# Fitting a nanobody to the carrier domain of tcpP

How does a binder grip a surface where oily side chains sit among charged groups and exposed loop backbone? Covering hydrocarbon is generally favorable, but any polar group buried along with it loses its water and needs a new partner. That is the problem posed by this site on the carrier domain of the nonribosomal peptide synthetase tcpP, from Claviceps purpurea.

The target sequence: ATADTKLSALMNTMSEALTIPAQMIRPELSFTDVGGNSLLAIKMLSALRQKGLSLSMSSLFLLPTISEISNHIIEFD

The starting nanobody: EVQLVESGGGLVQPGGSLTLSCAASGSVSSINIMAWYRQAPGKKRELVAGIFRSGSTYYMDSVKGRFTISRDNAKNSVYLQMNSLRAEDTAVYYCAAIADDPRDLARGEQYWGQGTLVTVSS

Folding the sequences together gives this model.
Amino acid sequence: ATADTKLSALMNTMSEALTIPAQMIRPELSFTDVGGNSLLAIKMLSALRQKGLSLSMSSLFLLPTISEISNHIIEFD
Amino acid sequence: EVQLVESGGGLVQPGGSLTLSCAASGSVSSINIMAWYRQAPGKKRELVAGIFRSGSTYYMDSVKGRFTISRDNAKNSVYLQMNSLRAEDTAVYYCAAIADDPRDLARGEQYWGQGTLVTVSS
């Protein structure tokens, strides 16, 4: 998938899993800016896996932006 | 189990200002997002502005630079300062809150106020 596809998948998953209006999620925000925590991260990673996408817990918390986090998504089957 | 009470609506001339207020009560400690939506007659409800617990904000394009959302976490209140009002801003404004459900991990619940009418008329 392209970088746009990974970013879109991440943002859509955040909107659904964290109950955030899609318009409020912007690529420059961090996971914690949008209210992410350890419990929500587990939910996020699980939802991404169901879409065939892998991401580490550390990427969600340590990378500064949603855009950077999306660059660390790995596709699998 | 979150109740929202809005105030501050009214009639104002173009170019005027209003401040909308919304106070949350009940199980308020888990509210991540507070927001203002509006709905004009015959139109869909639209998100005007939102604010996360973190303080990060969102504004729809047509209100940027004119509206300011702010949040007082100690009072569980959200405010919308509306300046340079235009006729197109005429609508019922609704306060909304999205709170975590403490019984289910990370599940959000959305709550609505009753609405407050803002009329901008020359």
């Amino acid at each position: 998938a392209t970088a746009d596809t990974k970013l879109s998948a991440l943002m859509n998953t955040m909107s659904e899993a964290l109950t955030i209006p899609a318009q409020m999620i912007r690529p420059e925000l961090s996971f914690t800016d949008v209210g992410g925590n350890s419990l929500l991260a587990i939910k996020m990673l699980s939802a991404l896996r169901q879409k065939g996408l892998s991401l580490s817990m550390s990427s969600l918390f340590l990378l500064p932006t949603i855009s950077e986090i999306s660059n660390h998504i790995i596709e699998f089957d | 189990e979150v109740q929202l009470v809005e105030s501050g609506g009214g009639l104002v001339q173009p170019g005027g200002s209003l401040t909308l207020s919304c106070a949350a009560s009940g199980s308020v400690s888990s509210i991540n997002i507070m927001a203002w939506y509006r709905q004009a007659p015959g139109k869909k409800r639209e998100l005007v502005a939102g604010i996360f617990r973190s303080g990060s904000t969102y504004y729809m394009d047509s209100v940027k630079g004119r509206f300011t959302i702010s949040r007082d976490n100690a009072k569980n209140s959200v405010y919308l300062q509306m300046n340079s009002l235009r006729a197109e801003d005429t609508a019922v404004y609704y306060c909304a809150a999205i709170a975590d459900d403490p019984r289910d991990l990370a599940r959000g619940e959305q709550y609505w106020g009753q609405g407050t009418l803002v009329t901008v008329s020359s």

Every structure and effect on binding described here is computed, so each is a plausible estimate rather than a measurement. Residues are numbered sequentially along each chain, not by an antibody scheme. Each variant is made from, and compared with, the best design so far, called the parent.

At the start, the binder's Ile33, Phe52, Tyr58 and framework Leu47 gather around the target's Met24 and its neighbors. The binder's Asn32, Ser54 and Thr57 supply hydrogen bonds, while its third binding loop, CDR3, reaches the target's Thr19, Pro21 and Lys43.

## The base of CDR3

What does Ile98Val, which removes a single carbon, do to the complex? The variant is predicted to bind about as well as the parent. Isoleucine rests against the target's Thr19 and Pro21, whereas valine reaches only Thr19. The proline contact seems to contribute little, and with nothing gained, Ile98 stays.

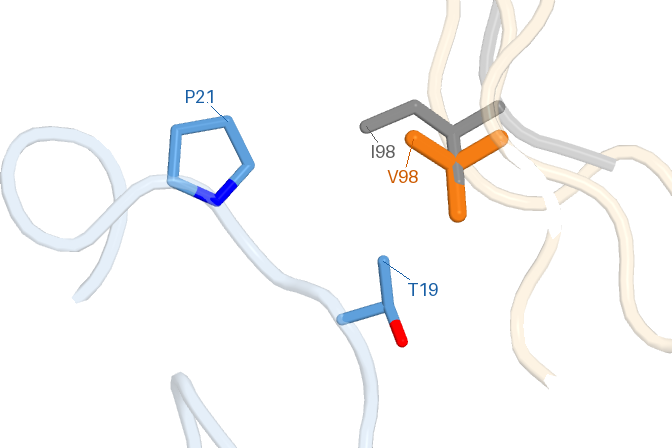
Ile98Val beside the target's Thr19 and Pro21, with the old side chain in gray, the new one in orange and target residues in blue. The close-ups each come from a single predicted structure, whose polar contacts are dashed; only those that persist from model to model count as bonds in the text.

## CDR1 and CDR2 around the target's Met24

How does a charge fare in place of a ring, as in Phe52Asp in CDR2? By the model, this variant is far less likely to bind. Phenylalanine covers the target's Ile20, Met24 and Val34, and with aspartate no convincing complex emerges. A carboxylate probably pays heavily to shed water against such a nonpolar patch.

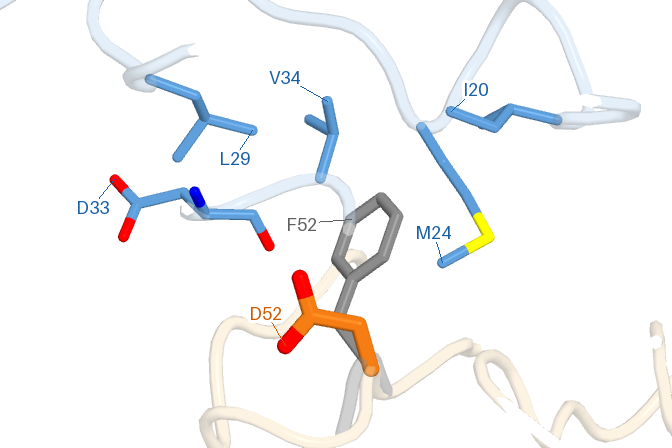
Phe52Asp, laid onto the parent's pose, near the target's Ile20, Met24 and Val34.

And Tyr58Gln, a neutral polar substitution further along CDR2? It is expected to give a much weaker binder. Tyrosine lies against the target's helical Gln23 and Met24, while the glutamine variant has no reliable placement. A flexible amide presumably cannot replace the ring's broad, flat face.

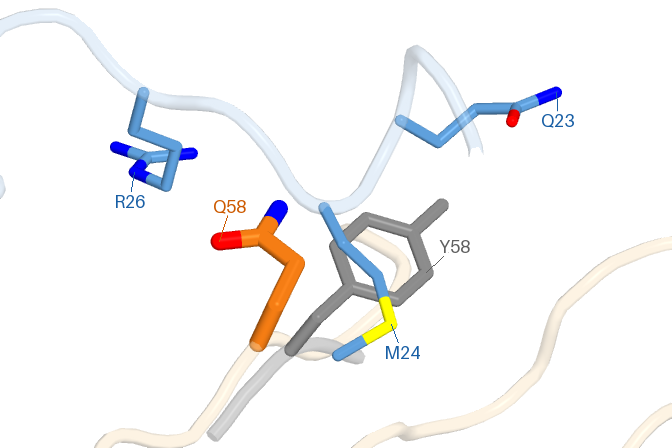
Tyr58Gln with the target's Gln23, Met24 and Arg26.

What happens when Gly50Ile adds a side chain at the start of CDR2? The change is predicted to destabilize the complex severely. Glycine only grazes the target's Met24, and isoleucine leaves the docking uncertain. The space beside this glycine may be room that the methionine needs.

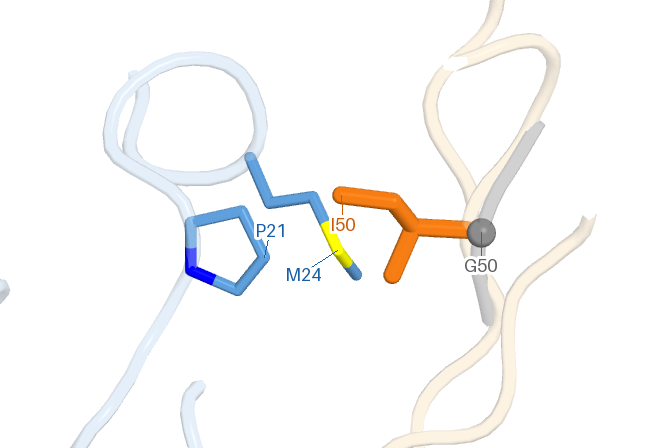
Gly50Ile, laid onto the parent's pose, with the target's Pro21 and Met24.

Does it matter if Ile33Leu, in CDR1, exchanges one isomer for another? The variant is predicted to bind far worse. Isoleucine nestles against the target's Ile20 and Met24, but with leucine the model finds no settled arrangement. Since size and greasiness hardly differ, the position of the branch is the likely cause.

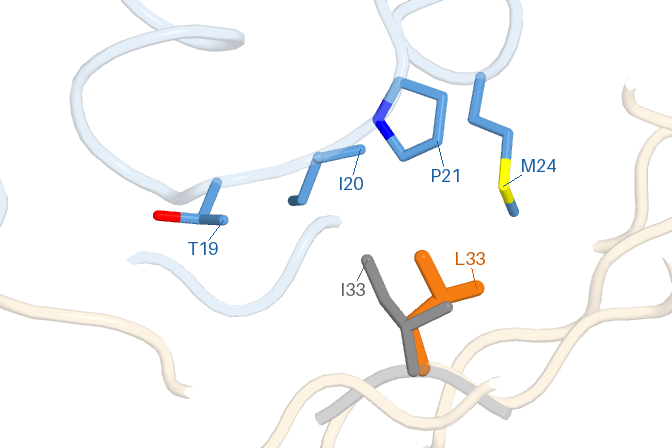
Ile33Leu beside the target's Ile20, Pro21 and Met24.

What about an aromatic ring at the start of CDR2, through Gly50Tyr? This variant is much less likely to bind, by the model. Glycine's faint contact with the target's Met24 gives way to a poorly defined complex. Rings often pair well with methionine, but there seems to be no room for one here.

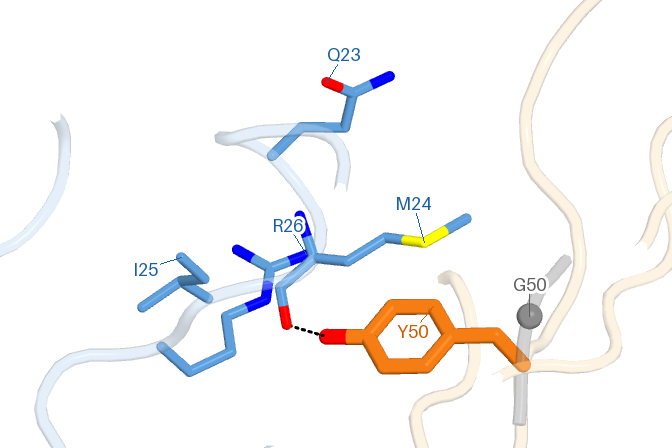
Gly50Tyr with the target's Gln23, Met24, Ile25 and Arg26.

How does the small, uncharged side chain of Phe52Ser compare with the parent's ring? A far weaker binder is expected. The cover over the target's Ile20, Met24 and Val34 is gone, and no dependable pose remains. Serine and aspartate fare similarly, which suggests that losing the ring is damaging even without a charge.

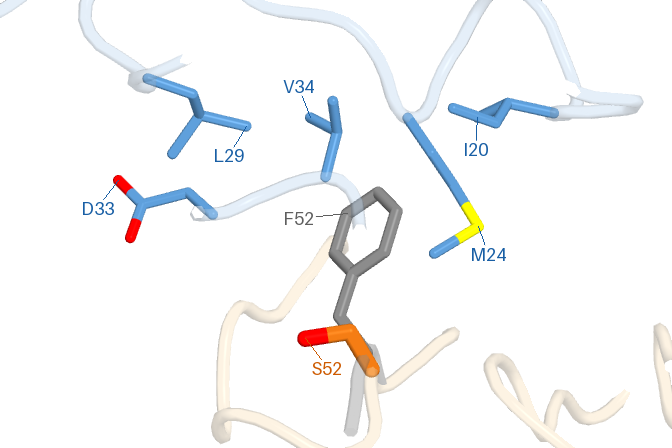
Phe52Ser, laid onto the parent's pose, near the target's Ile20, Met24 and Val34.

What if the shape stays and the chemistry changes, as with Asn32Asp in CDR1? This is predicted to destabilize the complex greatly. Asparagine forms a hydrogen bond to the backbone of the target's Val34, whereas the aspartate variant cannot be placed with confidence. An amide can donate a hydrogen bond to a backbone carbonyl and a carboxylate cannot, which may explain the loss.

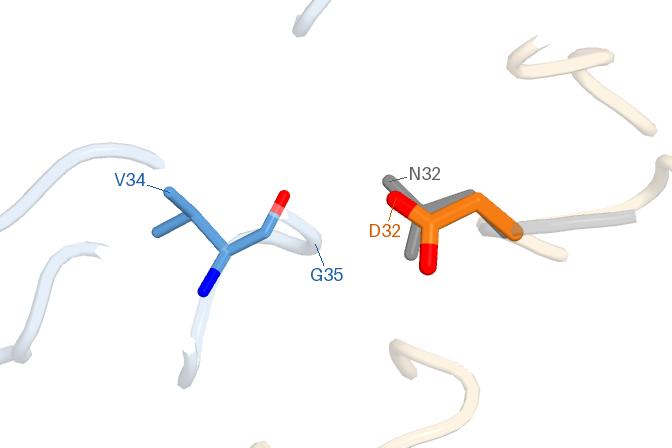
Asn32Asp, laid onto the parent's pose, with the target's Val34 and Gly35.

What comes of trimming a carbon in CDR2 with Ile51Val? The variant is predicted to bind better, and it becomes the parent. Both side chains merely brush the target's Met24, so the contacts do not explain the gain.

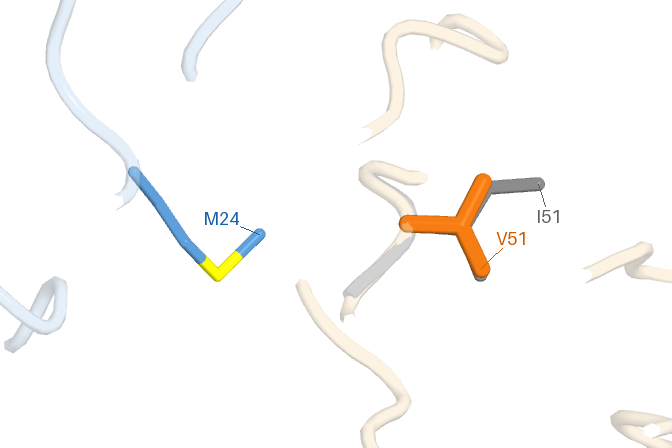
Ile51Val near the target's Met24.

## Backbone contacts of CDR3 and CDR2

How does CDR3 respond to the ring introduced by Gly108Tyr? The result is expected to be a much weaker binder. Glycine's backbone forms a hydrogen bond with the target's Thr19. Tyrosine gives that up, instead touching the target's Leu18 and Leu40 and bonding to the backbone of Gly35. New contacts apparently need not repay the loss of an old one.

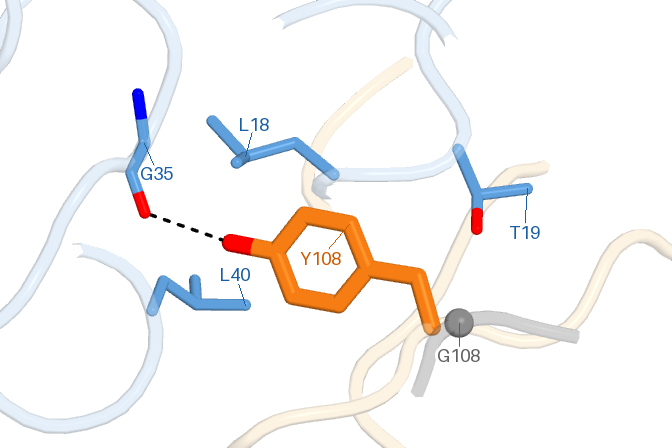
Gly108Tyr among the target's Leu18, Thr19, Gly35 and Leu40.

What does an added hydroxyl do in Phe52Tyr? By the model, this variant is more likely to bind, and the change is carried forward alongside Val51. The ring still covers the target's Ile20, Met24 and Val34, and the residue now also forms a hydrogen bond to the Met24 backbone. Elsewhere, the binder's Leu105 comes to rest against the target's Lys43. The benefit plausibly comes from satisfying a polar group while preserving the nonpolar fit.

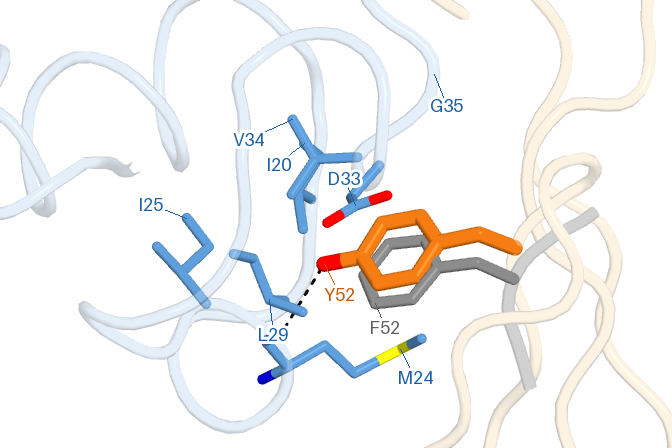
Phe52Tyr with the target's Ile20, Met24 and Val34.

Does a negative charge in CDR3, from Ala106Glu, make a difference? Predicted binding is essentially unchanged, and the parent keeps alanine. Either residue bonds to the target's Lys43 through its own backbone, which may be why the side chain matters little. Opposite charges can be neighbors without forming a useful salt bridge.

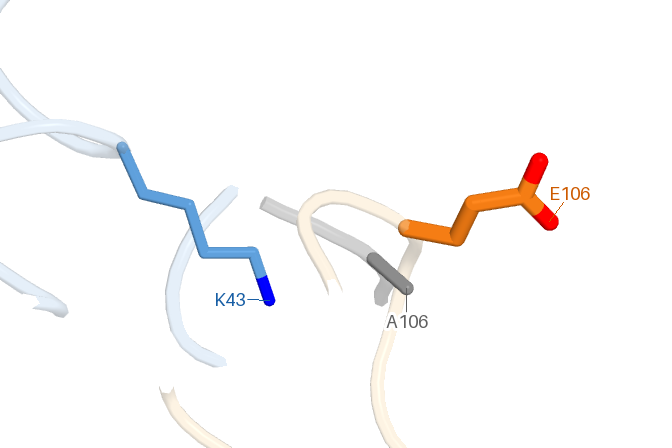
Ala106Glu beside the target's Lys43.

What follows when Ser54Gly removes a small side chain from CDR2? The variant is predicted to bind much worse. Serine sits against the target's Asp33 and bonds to its backbone, while glycine makes no lasting contact with the target. The lost anchor is a likely cause, perhaps compounded by a floppier loop.

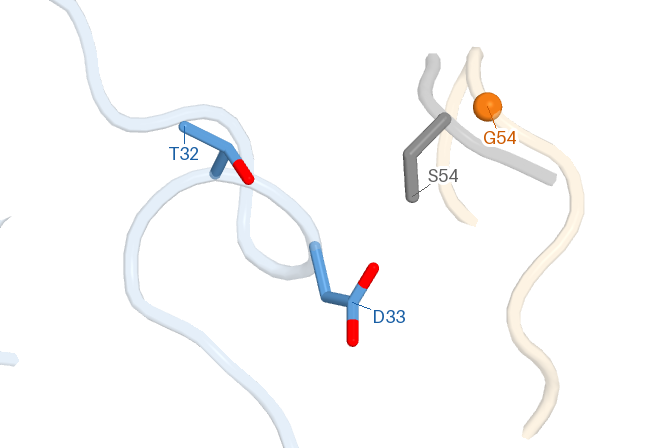
Ser54Gly with the target's Thr32 and Asp33.

## The two ends of CDR2

How does a long, flexible side chain fare in Gly50Arg? It is predicted to destabilize the complex sharply. Where glycine just skims the target's Met24, arginine yields no trustworthy pose. Branched, aromatic and charged replacements now agree, pointing to bulk as the shared problem.

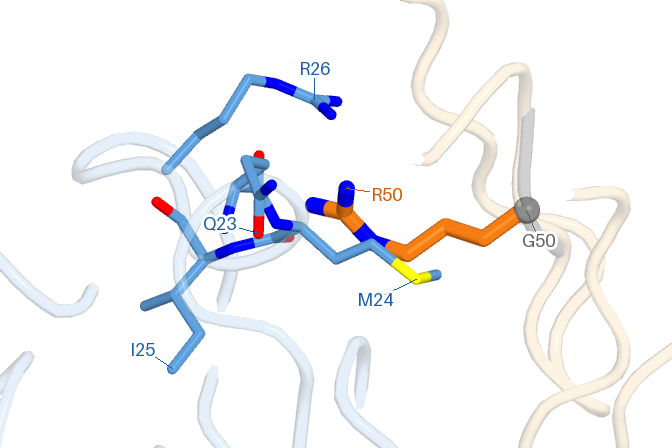
Gly50Arg, laid onto the parent's pose, with the target's Gln23, Met24 and Arg26.

What about Tyr58Met, which swaps the ring for a nonpolar chain? The model makes this variant far less likely to bind. Tyrosine's seat on the target's Gln23 and Met24 is lost, and no clear binding mode replaces it. Taken with the glutamine result, this suggests that the position needs the shape of a ring, and greasiness alone is not enough.

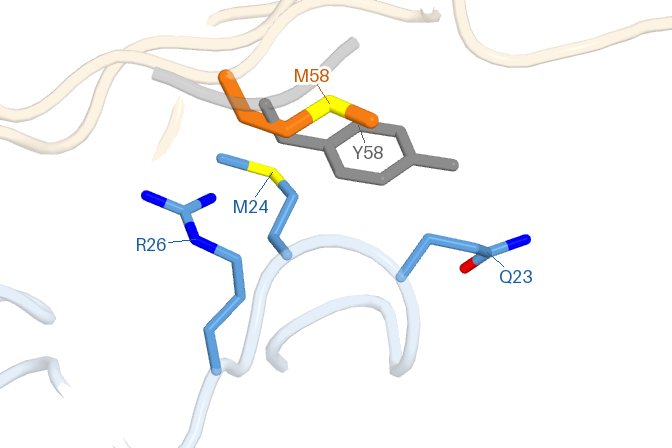
Tyr58Met near the target's Gln23, Met24 and Arg26.

## CDR3 between the target's Thr19 and Leu40

What does the modest addition in Gly108Ser bring? A much weaker binder is expected. Serine touches the target's Thr19 and forms a hydrogen bond with it, replacing the bond made by glycine's backbone. These contacts do not account for so large a drop, though serine may disfavor a loop shape that glycine allows.

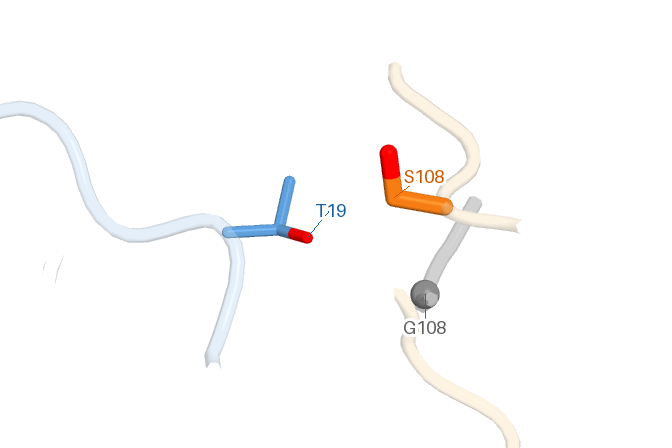
Gly108Ser beside the target's Thr19.

And Gly108Arg, at the same position? It is predicted to stabilize the complex, and this variant becomes the parent. Arginine lies along the target's Thr19 and Leu40 and forms a hydrogen bond to the Gly35 backbone. Meanwhile the binder's Ala106 gains contact with the target's Leu39, and its Leu105 leaves the target's Lys43.

Tyrosine at this position also reaches Leu40 and Gly35 but abandons Thr19, while serine holds Thr19 alone. Arginine's slender stem and hydrogen-donating tip may let it span the whole stretch, enough to repay the loss of glycine.

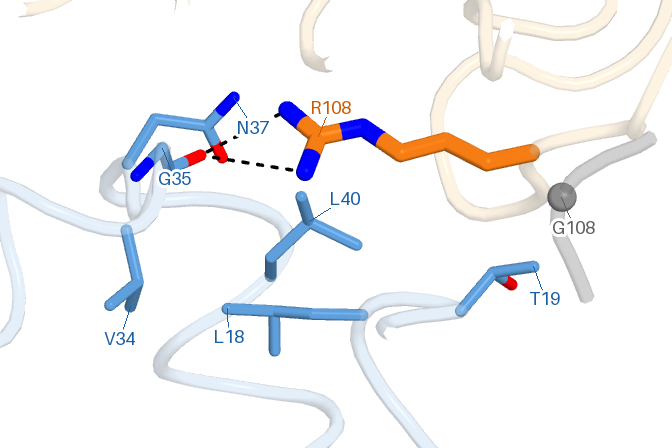
Gly108Arg among the target's Thr19, Gly35 and Leu40.

How does a plain hydrocarbon compare, in Arg108Leu? The variant is predicted to bind far worse. Arginine's bridge across the target's Thr19, Leu40 and Gly35 disappears, and the binder's placement becomes doubtful. Leucine is shorter and its side chain cannot form hydrogen bonds, consistent with a need for both reach and a polar tip.

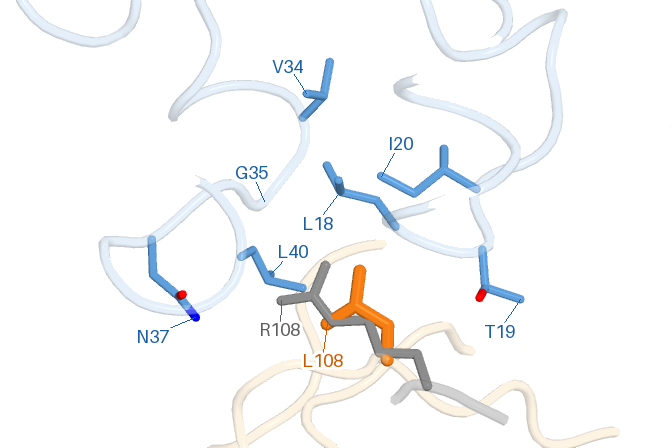
Arg108Leu with the target's Thr19, Gly35 and Leu40.

What does a ring do a little earlier in CDR3, with Leu105Tyr? By the model, the variant is about as likely to bind as the parent, which keeps leucine. Both residues make only glancing contact with the target's helical Leu39 and Leu40, so this position appears peripheral.

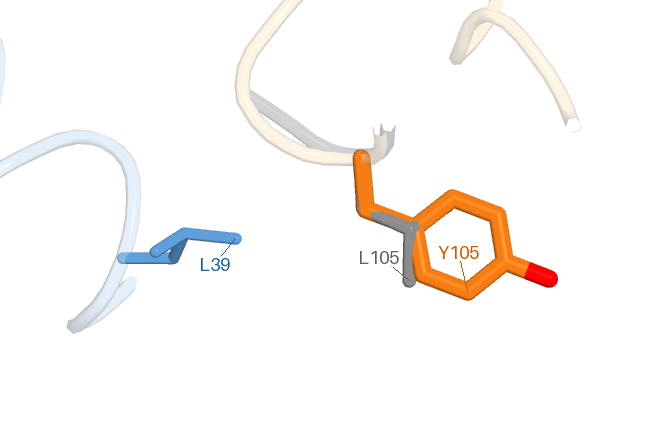
Leu105Tyr near the target's Leu39.

## The interface as a whole

The best design of the series combines Ile51Val, Phe52Tyr and Gly108Arg. It is predicted to bind far better than the starting nanobody, with a confidently modelled interface.

Its sequence: EVQLVESGGGLVQPGGSLTLSCAASGSVSSINIMAWYRQAPGKKRELVAGVYRSGSTYYMDSVKGRFTISRDNAKNSVYLQMNSLRAEDTAVYYCAAIADDPRDLARREQYWGQGTLVTVSS

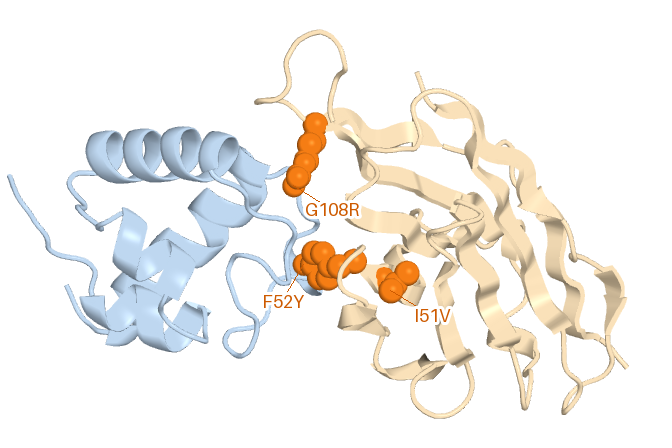
The final complex, with the target in pale blue, the binder in pale orange and the side chains changed by Ile51Val, Phe52Tyr and Gly108Arg as orange spheres.

The predictions favor a closely fitted nonpolar cradle around the target's Ile20, Met24 and Val34. On the binder, that means isoleucine at 33, an aromatic ring at 58, and tyrosine at 52, where it can also bond to the target's backbone. Glycine at 50 appears to leave necessary room, and valine is preferred at 51 for reasons the contacts do not reveal.

Around that core, they favor side chains that can donate hydrogen bonds to the target's exposed loop backbone: the binder's Asn32 to Val34, Ser54 to Asp33 and Arg108 to Gly35, with the arginine also lying against the target's Thr19 and Leu40. Binder positions 98, 105 and 106 tolerate the changes tried without a predicted gain. What the predictions discourage is bulk at 50, altered branching at 33, loss of the ring at 52 or 58, an acid at 32, removal of the side chain at 54, and serine, leucine or tyrosine at 108.